# Interface mutations in a nanobody designed against a DUF600 family protein

The starting design is a 118-residue nanobody (VHH) modelled against a largely helical face of its target, a DUF600 family protein from Gammaproteobacteria. Nothing here is measured: all structures and binding effects are computational predictions.

Target sequence: MRTDQEIYNDIGSVLLSIAPENASKVIMRAELSPENDHCKCEFDYINADTGNTDWFSAGAQANGDLFDFLVELRNYFLDNFKSKEKPFWHGCEVTVDVEALKINIEFKYEN

Starting nanobody sequence: EVQLVESGGGLVQPGGSLTLSCAASGFIFDNLPKAWYRQAPGKKRELVAGIYGDGRTRYMDSVKGRFTISRDNAKNSVYLQMNSLRAEDTAVYYCAAIEDLYLGYAYWGQGTLVTVSS

Computed backbone of the complex, before any changes:
Amino acid sequence: MRTDQEIYNDIGSVLLSIAPENASKVIMRAELSPENDHCKCEFDYINADTGNTDWFSAGAQANGDLFDFLVELRNYFLDNFKSKEKPFWHGCEVTVDVEALKINIEFKYEN
Amino acid sequence: EVQLVESGGGLVQPGGSLTLSCAASGFIFDNLPKAWYRQAPGKKRELVAGIYGDGRTRYMDSVKGRFTISRDNAKNSVYLQMNSLRAEDTAVYYCAAIEDLYLGYAYWGQGTLVTVSS
Repeated sequence: MRTDQEIYNDIGSVLLSIAPENASKVIMRAELSPENDHCKCEFDYINADTGNTDWFSAGAQANGDLFDFLVELRNYFLDNFKSKEKPFWHGCEVTVDVEALKINIEFKYEN
Repeated sequence: EVQLVESGGGLVQPGGSLTLSCAASGFIFDNLPKAWYRQAPGKKRELVAGIYGDGRTRYMDSVKGRFTISRDNAKNSVYLQMNSLRAEDTAVYYCAAIEDLYLGYAYWGQGTLVTVSS
């Protein structure tokens, strides 16, 4: 099993590769089904010239790769942190700073 | 302290082949995502091919079926096999490796020139 760092690096690598030309940041908002059988992913970027946020879509390969990596990341959490009730998190917001090459992940939990 | 060094660029005729190599001058972890980028005169740098830490590969559309990225972890190296070269493949080719995106560490090479010309 890979570490969370290795999985973060691959997630970030996909997001950097699909980043629109003028992007300073790429934002992915993902919801991962409890059964790990589908992922709803939405993407935005921050335009480096204007500072505005615009949406974009990823291609089939990028969406598939991100789905697989998010499943792997959630399995990492389940293997390393116990939960008695449900999958540990159901979604996340991933931000990649294109200039700093730095990833941030905010996980979403059921209330 | 770690440097990536590209080699294998040169002048080649259309339809020809080249193999680019990228070697680390120090220790890097085997499972880093690595990629080849290129930059032609007057154009922005673009991703050509990538290999994820888990070994899966990715290519830009215009090079699919012609280029192959691979890695040799024992030699701390990544390669780009370029076949059926075209004039539009003329560019400086750079390799890159992501060490740790959580901490913001990545490595870039200095580039190797590929010229495809009759």

Numbering is sequential along each chain and follows no antibody scheme. In the binder's CDR2, Y52 rests on target D10, S13, V14 and F69, D54 lies near the like-charged target D10, R56 forms salt bridges with target D65 and D68, and R58 hydrogen-bonds to target S17. In CDR3, binder L101 packs against target N9, G12, L101 and I103, pairing its backbone with that of I103. CDR1 contributes P33, which touches target N9 and S13.

Each mutant is built on and compared with the parent sequence, meaning the best design so far. Mutations are all in the binder and carry forward only where stated.

## Y52H+D54H+Y102F

In the presence of Y52H+D54H+Y102F, predicted binding appears diminished. Binder H52 trades the tyrosine's broad packing for target S17 alone, and H54 loses target D10 and F69. Binder F102 gains packing on target Y8 and I103, apparently too little to offset the CDR2 losses.

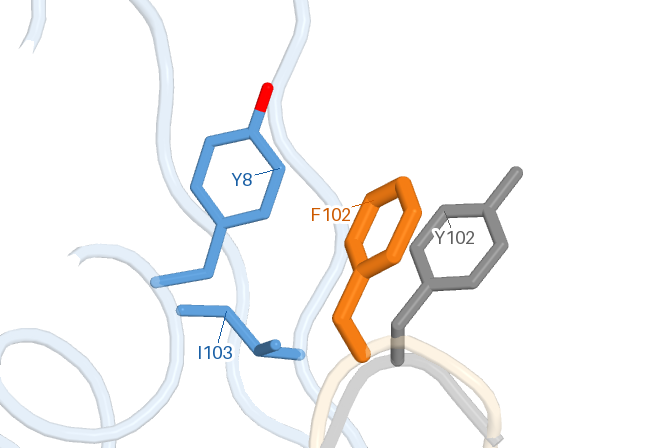
Y102F beside target Y8 and I103, with the old side chain gray, the new one orange and target residues blue. Each close-up shows one of several predicted models, with close polar atoms joined by dashes; the discussion ignores those that don't recur across predictions.

## R56Y

R56Y is predicted to make the nanobody bind better. The salt bridges to target D65 and D68 disappear, and in a shifted pose the tyrosine lies against target V14, S17, Q61, A62 and D65, hydrogen-bonding to D65 and the Q61 backbone. A ring with a polar tip may suit this partly nonpolar patch better than a flexible cation. R56Y joins the parent sequence.

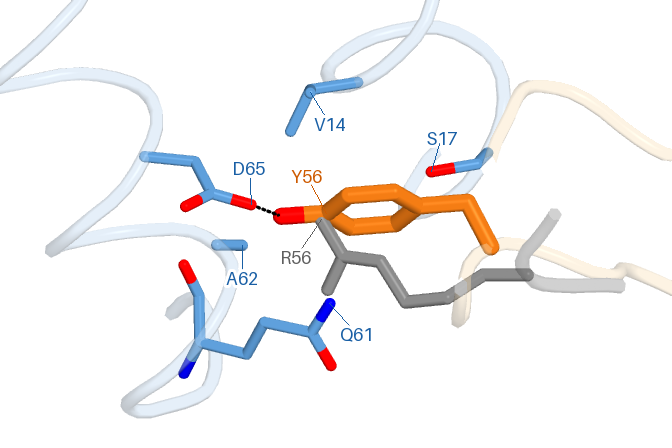
R56Y with target V14, S17, Q61, A62 and D65, the old binder superposed on the new pose.

## D54A+L101M+Y102R

D54A+L101M+Y102R renders the binder more potent in the prediction. As the pose shifts, binder A54 meets target F69 and bonds through its backbone to target D10, with no carboxylate to repel it. Binder M101 keeps the leucine's contacts and adds target V96 and K102, while binder R102 forms a salt bridge with target D4 and lies along Q5 and Y8. Any of these could contribute, and all three mutations carry forward.

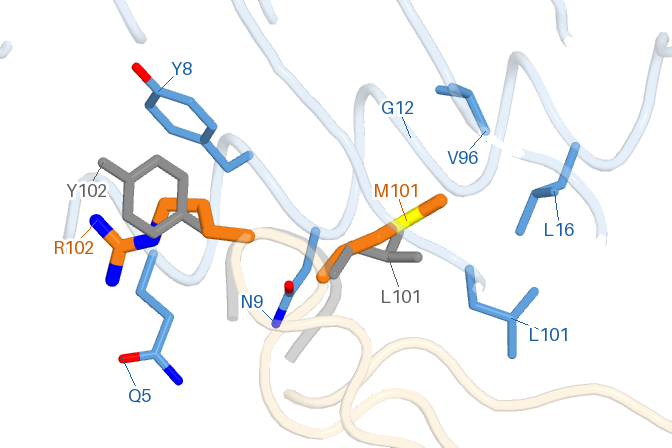
L101M+Y102R with target Q5, Y8, N9, G12, L16, V96 and L101.

## R58T+D100P+R102V

The set R58T+D100P+R102V is computed to underperform the parent sequence by a wide margin. No reliable pose emerges, so new contacts cannot be read. The replaced arginines supply a hydrogen bond to target S17 and the salt bridge to target D4, and proline may distort CDR3, but the cause is unresolved.

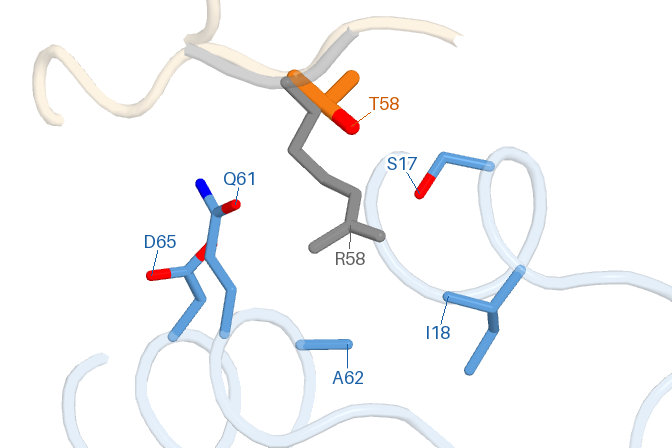
R58T superposed on the earlier pose, with target S17, I18, Q61, A62 and D65.

## Y56K+T57Q+G104D

Versus the parent sequence, Y56K+T57Q+G104D is predicted to be a much weaker binder. The pose moves, and binder K56 touches target S17 where tyrosine had covered D65, D68 and F69. Binder Q57 loses the backbone bond to target Q61, while binder D104 reaches target K102. Loss of the ring plausibly contributes.

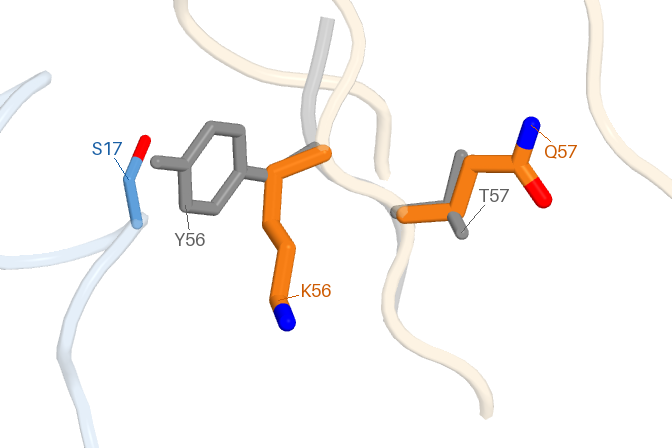
Y56K+T57Q with target S17, the old binder superposed on the new pose.

## Y52N+R58K+I98Y

With Y52N+R58K+I98Y, modelled binding appears greatly diminished. Binder N52 retains none of the tyrosine's steady contacts, K58 touches target S17 without a hydrogen bond, and position 98 moves from target N9 to L16 and L101. The altered pose also loses CDR2's backbone bonds to target D10, suggesting that the loop is unseated.

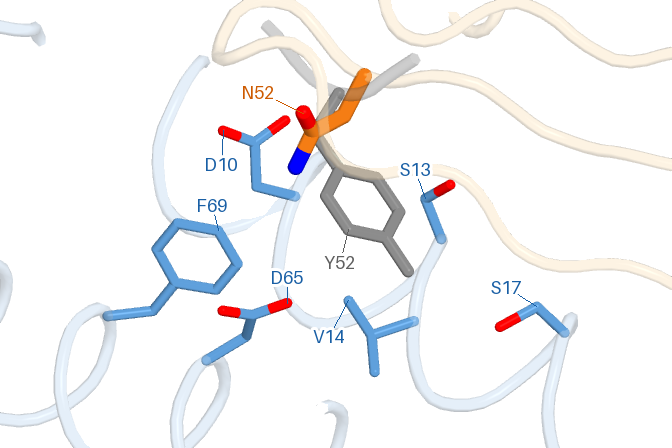
Y52N with target D10, S13, V14, S17, D65 and F69.

## Y52S+R58H+M101F

Y52S+R58H+M101F is expected to make the nanobody bind worse. Binder S52 keeps only target D10, and binder H58 hydrogen-bonds to target D65 instead of S17. Binder F101 preserves the methionine's backbone bonds and most of its packing, so the CDR2 changes seem the likelier cause.

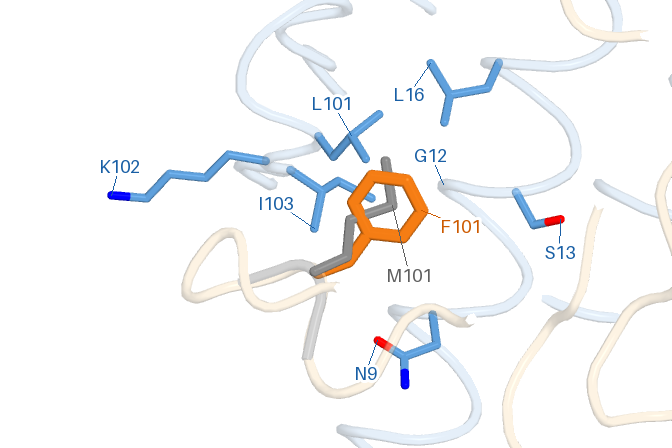
M101F with target N9, G12, S13, L16, L101, K102 and I103.

## L32A+E99Q+L103H

L32A+E99Q+L103H raises the binder's predicted potency. Local contacts do not explain this: binder positions 32 and 103 only graze the target before and after, and Q99 loses backbone bonds to target Q5 and N9. The effect may be indirect, since the pose shifts and brings binder F29 onto target Q5 and E6. All three mutations enter the parent sequence.

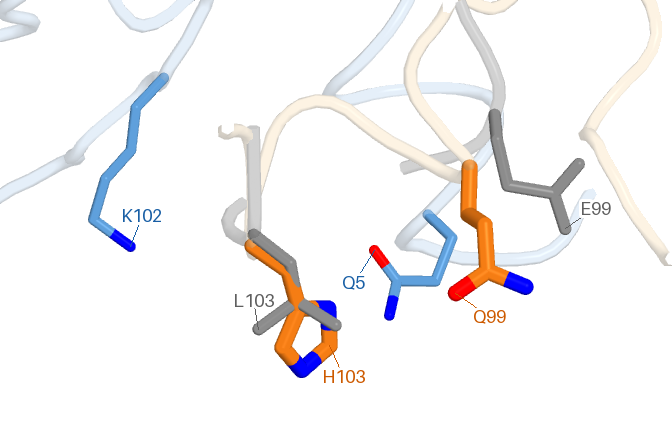
E99Q+L103H with target Q5 and K102.

## A54G+Y56S+Y105E

In predicted binding, A54G+Y56S+Y105E underperforms the parent sequence. Binder G54 releases target D10 and F69, and S56 keeps target S17 but loses V14 and D65. Binder E105 gives up both packing and backbone pairing with target A100. Every site sheds contacts, so none can be singled out.

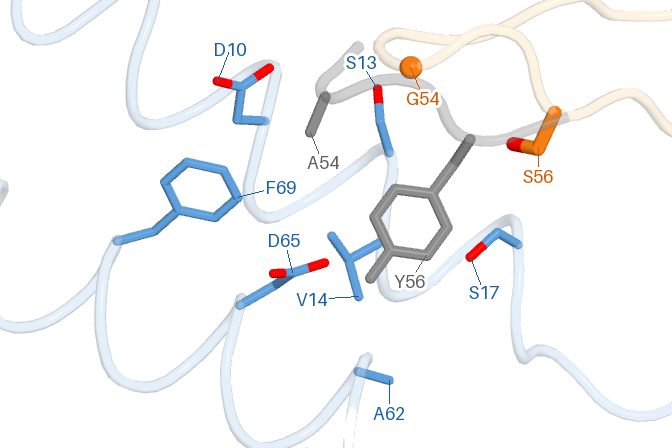
A54G+Y56S with target D10, S13, V14, S17, A62, D65 and F69.

## F29Q+R58G+R102M

Against the parent sequence, F29Q+R58G+R102M is modelled as a far weaker binder. Binder Q29 only brushes target Q5 and E6, and G58 cannot replace the arginine's hydrogen bonds to the backbone of target L16, S17 and A19. Binder M102 packs against target Y8, I103 and I105 but has no charge to pair with D4.

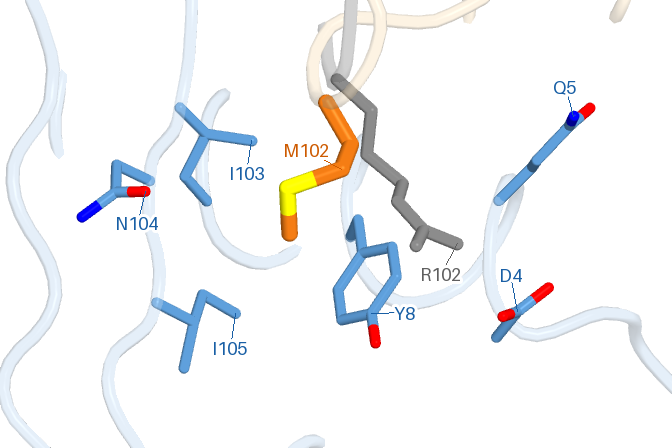
R102M with target D4, Q5, Y8, I103, N104 and I105.

## G53F

With G53F present, computed binding appears reduced. The binder keeps its backbone bond to target S13, and the ring adds packing on S13, V14 and F69. However, the pose shifts and binder N31 loses hydrogen bonds to target E6 and N9. Bulk here seems to gain local contact at the expense of CDR1.

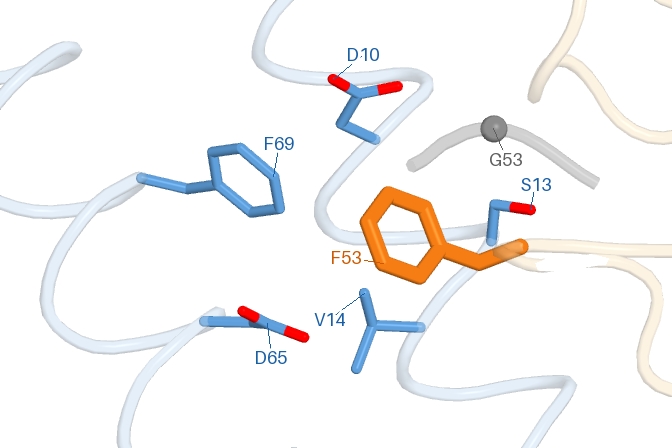
G53F with target D10, S13, V14, D65 and F69.

## R58G+D100T+R102K

R58G+D100T+R102K makes the nanobody bind worse in the model. Binder G58 again lacks the arginine's hydrogen bonds. The lysine at binder position 102 touches target Y8 but, despite its charge, forms no salt bridge with D4. A new hydrogen bond from binder T100 to target N9 apparently does not compensate.

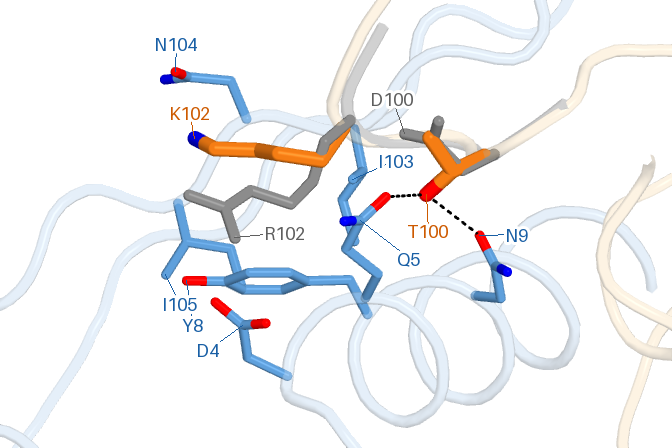
D100T+R102K with target D4, Q5, Y8, N9, I103, N104 and I105.

## R58L

R58L is predicted to render the binder far less potent. Leucine only skims target L16 and L101, and its side chain cannot donate hydrogen bonds to the backbone of target L16, S17 and A19. Binder A54 also loses its bond to target D10. This single mutation suggests that polar contact at the end of the target helix anchors CDR2.

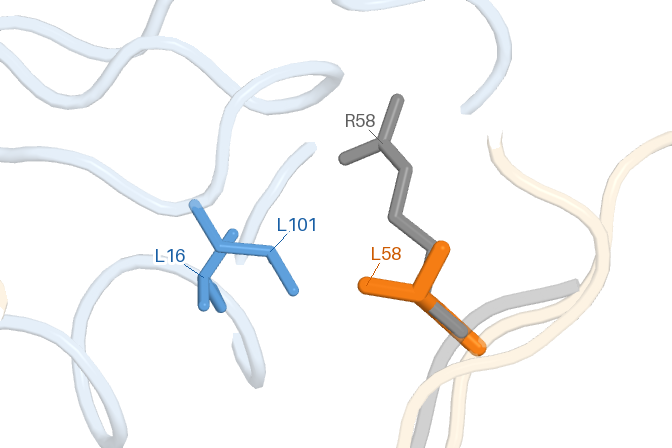
R58L with target L16 and L101, the old binder superposed on the new pose.

## F29I+R58Q+R102P

The set F29I+R58Q+R102P roughly matches the parent sequence in predicted binding and is not adopted. Binder I29 still touches target Q5, and Q58 retains a hydrogen bond to the target L16 backbone. Binder P102 loses the salt bridge to target D4 but packs against Y8 and I105 and gains a backbone bond with I105, which may balance the losses.

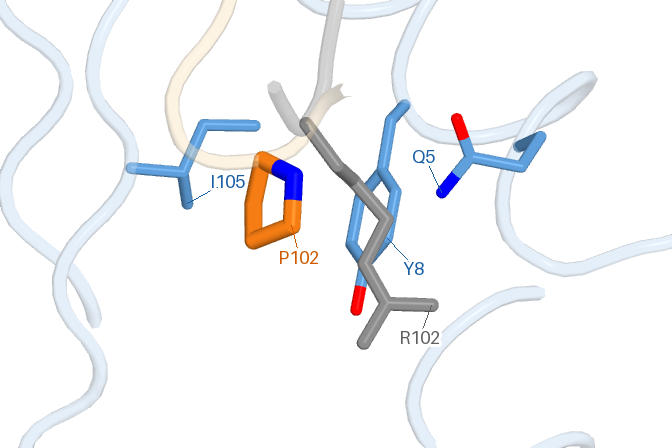
R102P with target Q5, Y8 and I105, the old binder superposed on the new pose.

## F29V

Versus the parent sequence, F29V is predicted to be about as good a binder. Valine keeps target E6 and loses Q5, while binder Q99 gains backbone bonds to target Q5 and N9. The ring seems dispensable, though the parent sequence retains it.

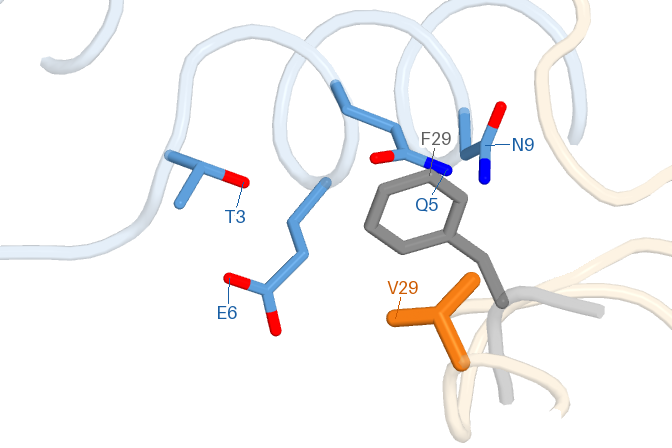
F29V with target T3, Q5, E6 and N9.

## G53N+M101Q+H103Q

In the presence of G53N+M101Q+H103Q, predicted binding falls sharply. In a shifted pose, binder Q101 loses target G12, L16 and L101 and the backbone pairing with I103. Binder N53 touches target S13 without the backbone bond, and Q103 stays peripheral. A polar residue at 101 and added bulk at 53 are both plausible causes.

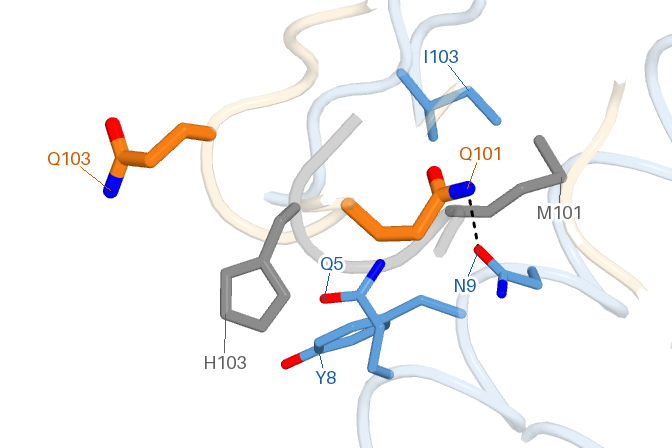
M101Q+H103Q with target Q5, Y8, N9 and I103, the old binder superposed on the new pose.

## N31F+Y56I+D100S

N31F+Y56I+D100S is computed to make the nanobody bind much worse. Binder F31 forfeits hydrogen bonds to target E6, N9 and D10, and I56 loses target V14 and D65, scarcely reaching S17. Binder S100 bonds to target N9 in the shifted pose, but the polar contacts lost at 31 and 56 probably outweigh this.

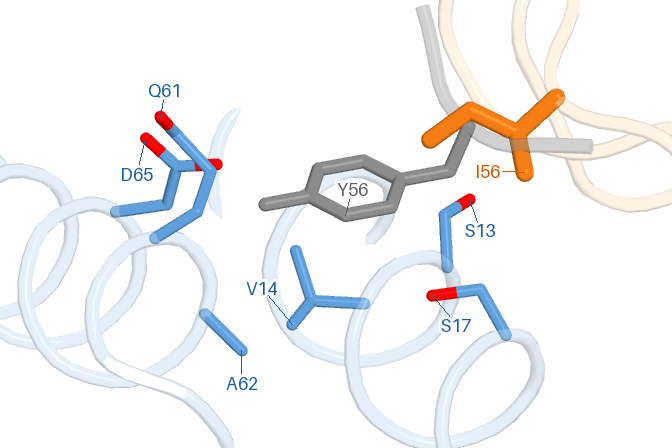
Y56I with target S13, V14, S17, Q61, A62 and D65.

## The final design and what the target favors

The best design is L32A+D54A+R56Y+E99Q+L101M+Y102R+L103H. It is predicted to bind far better than the starting design, with a confidently modelled interface.

Final sequence: EVQLVESGGGLVQPGGSLTLSCAASGFIFDNAPKAWYRQAPGKKRELVAGIYGAGYTRYMDSVKGRFTISRDNAKNSVYLQMNSLRAEDTAVYYCAAIQDMRHGYAYWGQGTLVTVSS

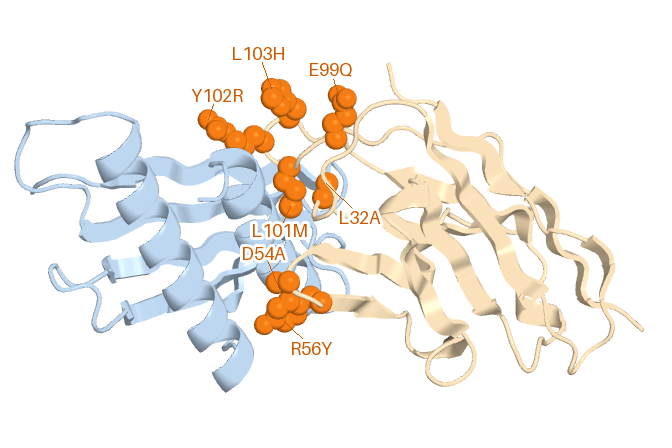
The final complex, with the target pale blue, the binder pale orange and side chains that differ from the start as orange spheres.

The predictions favor a binder that holds the target helix spanning D4 to I18 with all three CDRs. The clearest preferences, each supported by a single mutation, lie in CDR2: tyrosine at 56 against target V14, S17 and D65, glycine at 53 beside target S13, and a hydrogen-bond donor at 58 that reaches the target backbone near L16. Arginine serves there, and glutamine is tolerated in one combination.

Combined mutations more tentatively favor tyrosine at binder position 52, alanine at 54 near target D10 and F69, and asparagine at 31 for bonds to target E6, N9 and D10. Binder position 101 appears to need a hydrophobic side chain such as methionine, with its backbone paired to target I103. Arginine at 102 complements target D4, although proline is accommodated in one mutant, and binder position 29 accepts smaller hydrophobic residues.

The predictions disfavor bulk at binder position 53, replacing the tyrosines at 52 and 56, leucine or glycine at 58, and probably a polar side chain at 101. Added local packing can still accompany weaker predicted binding when hydrogen bonds elsewhere are lost.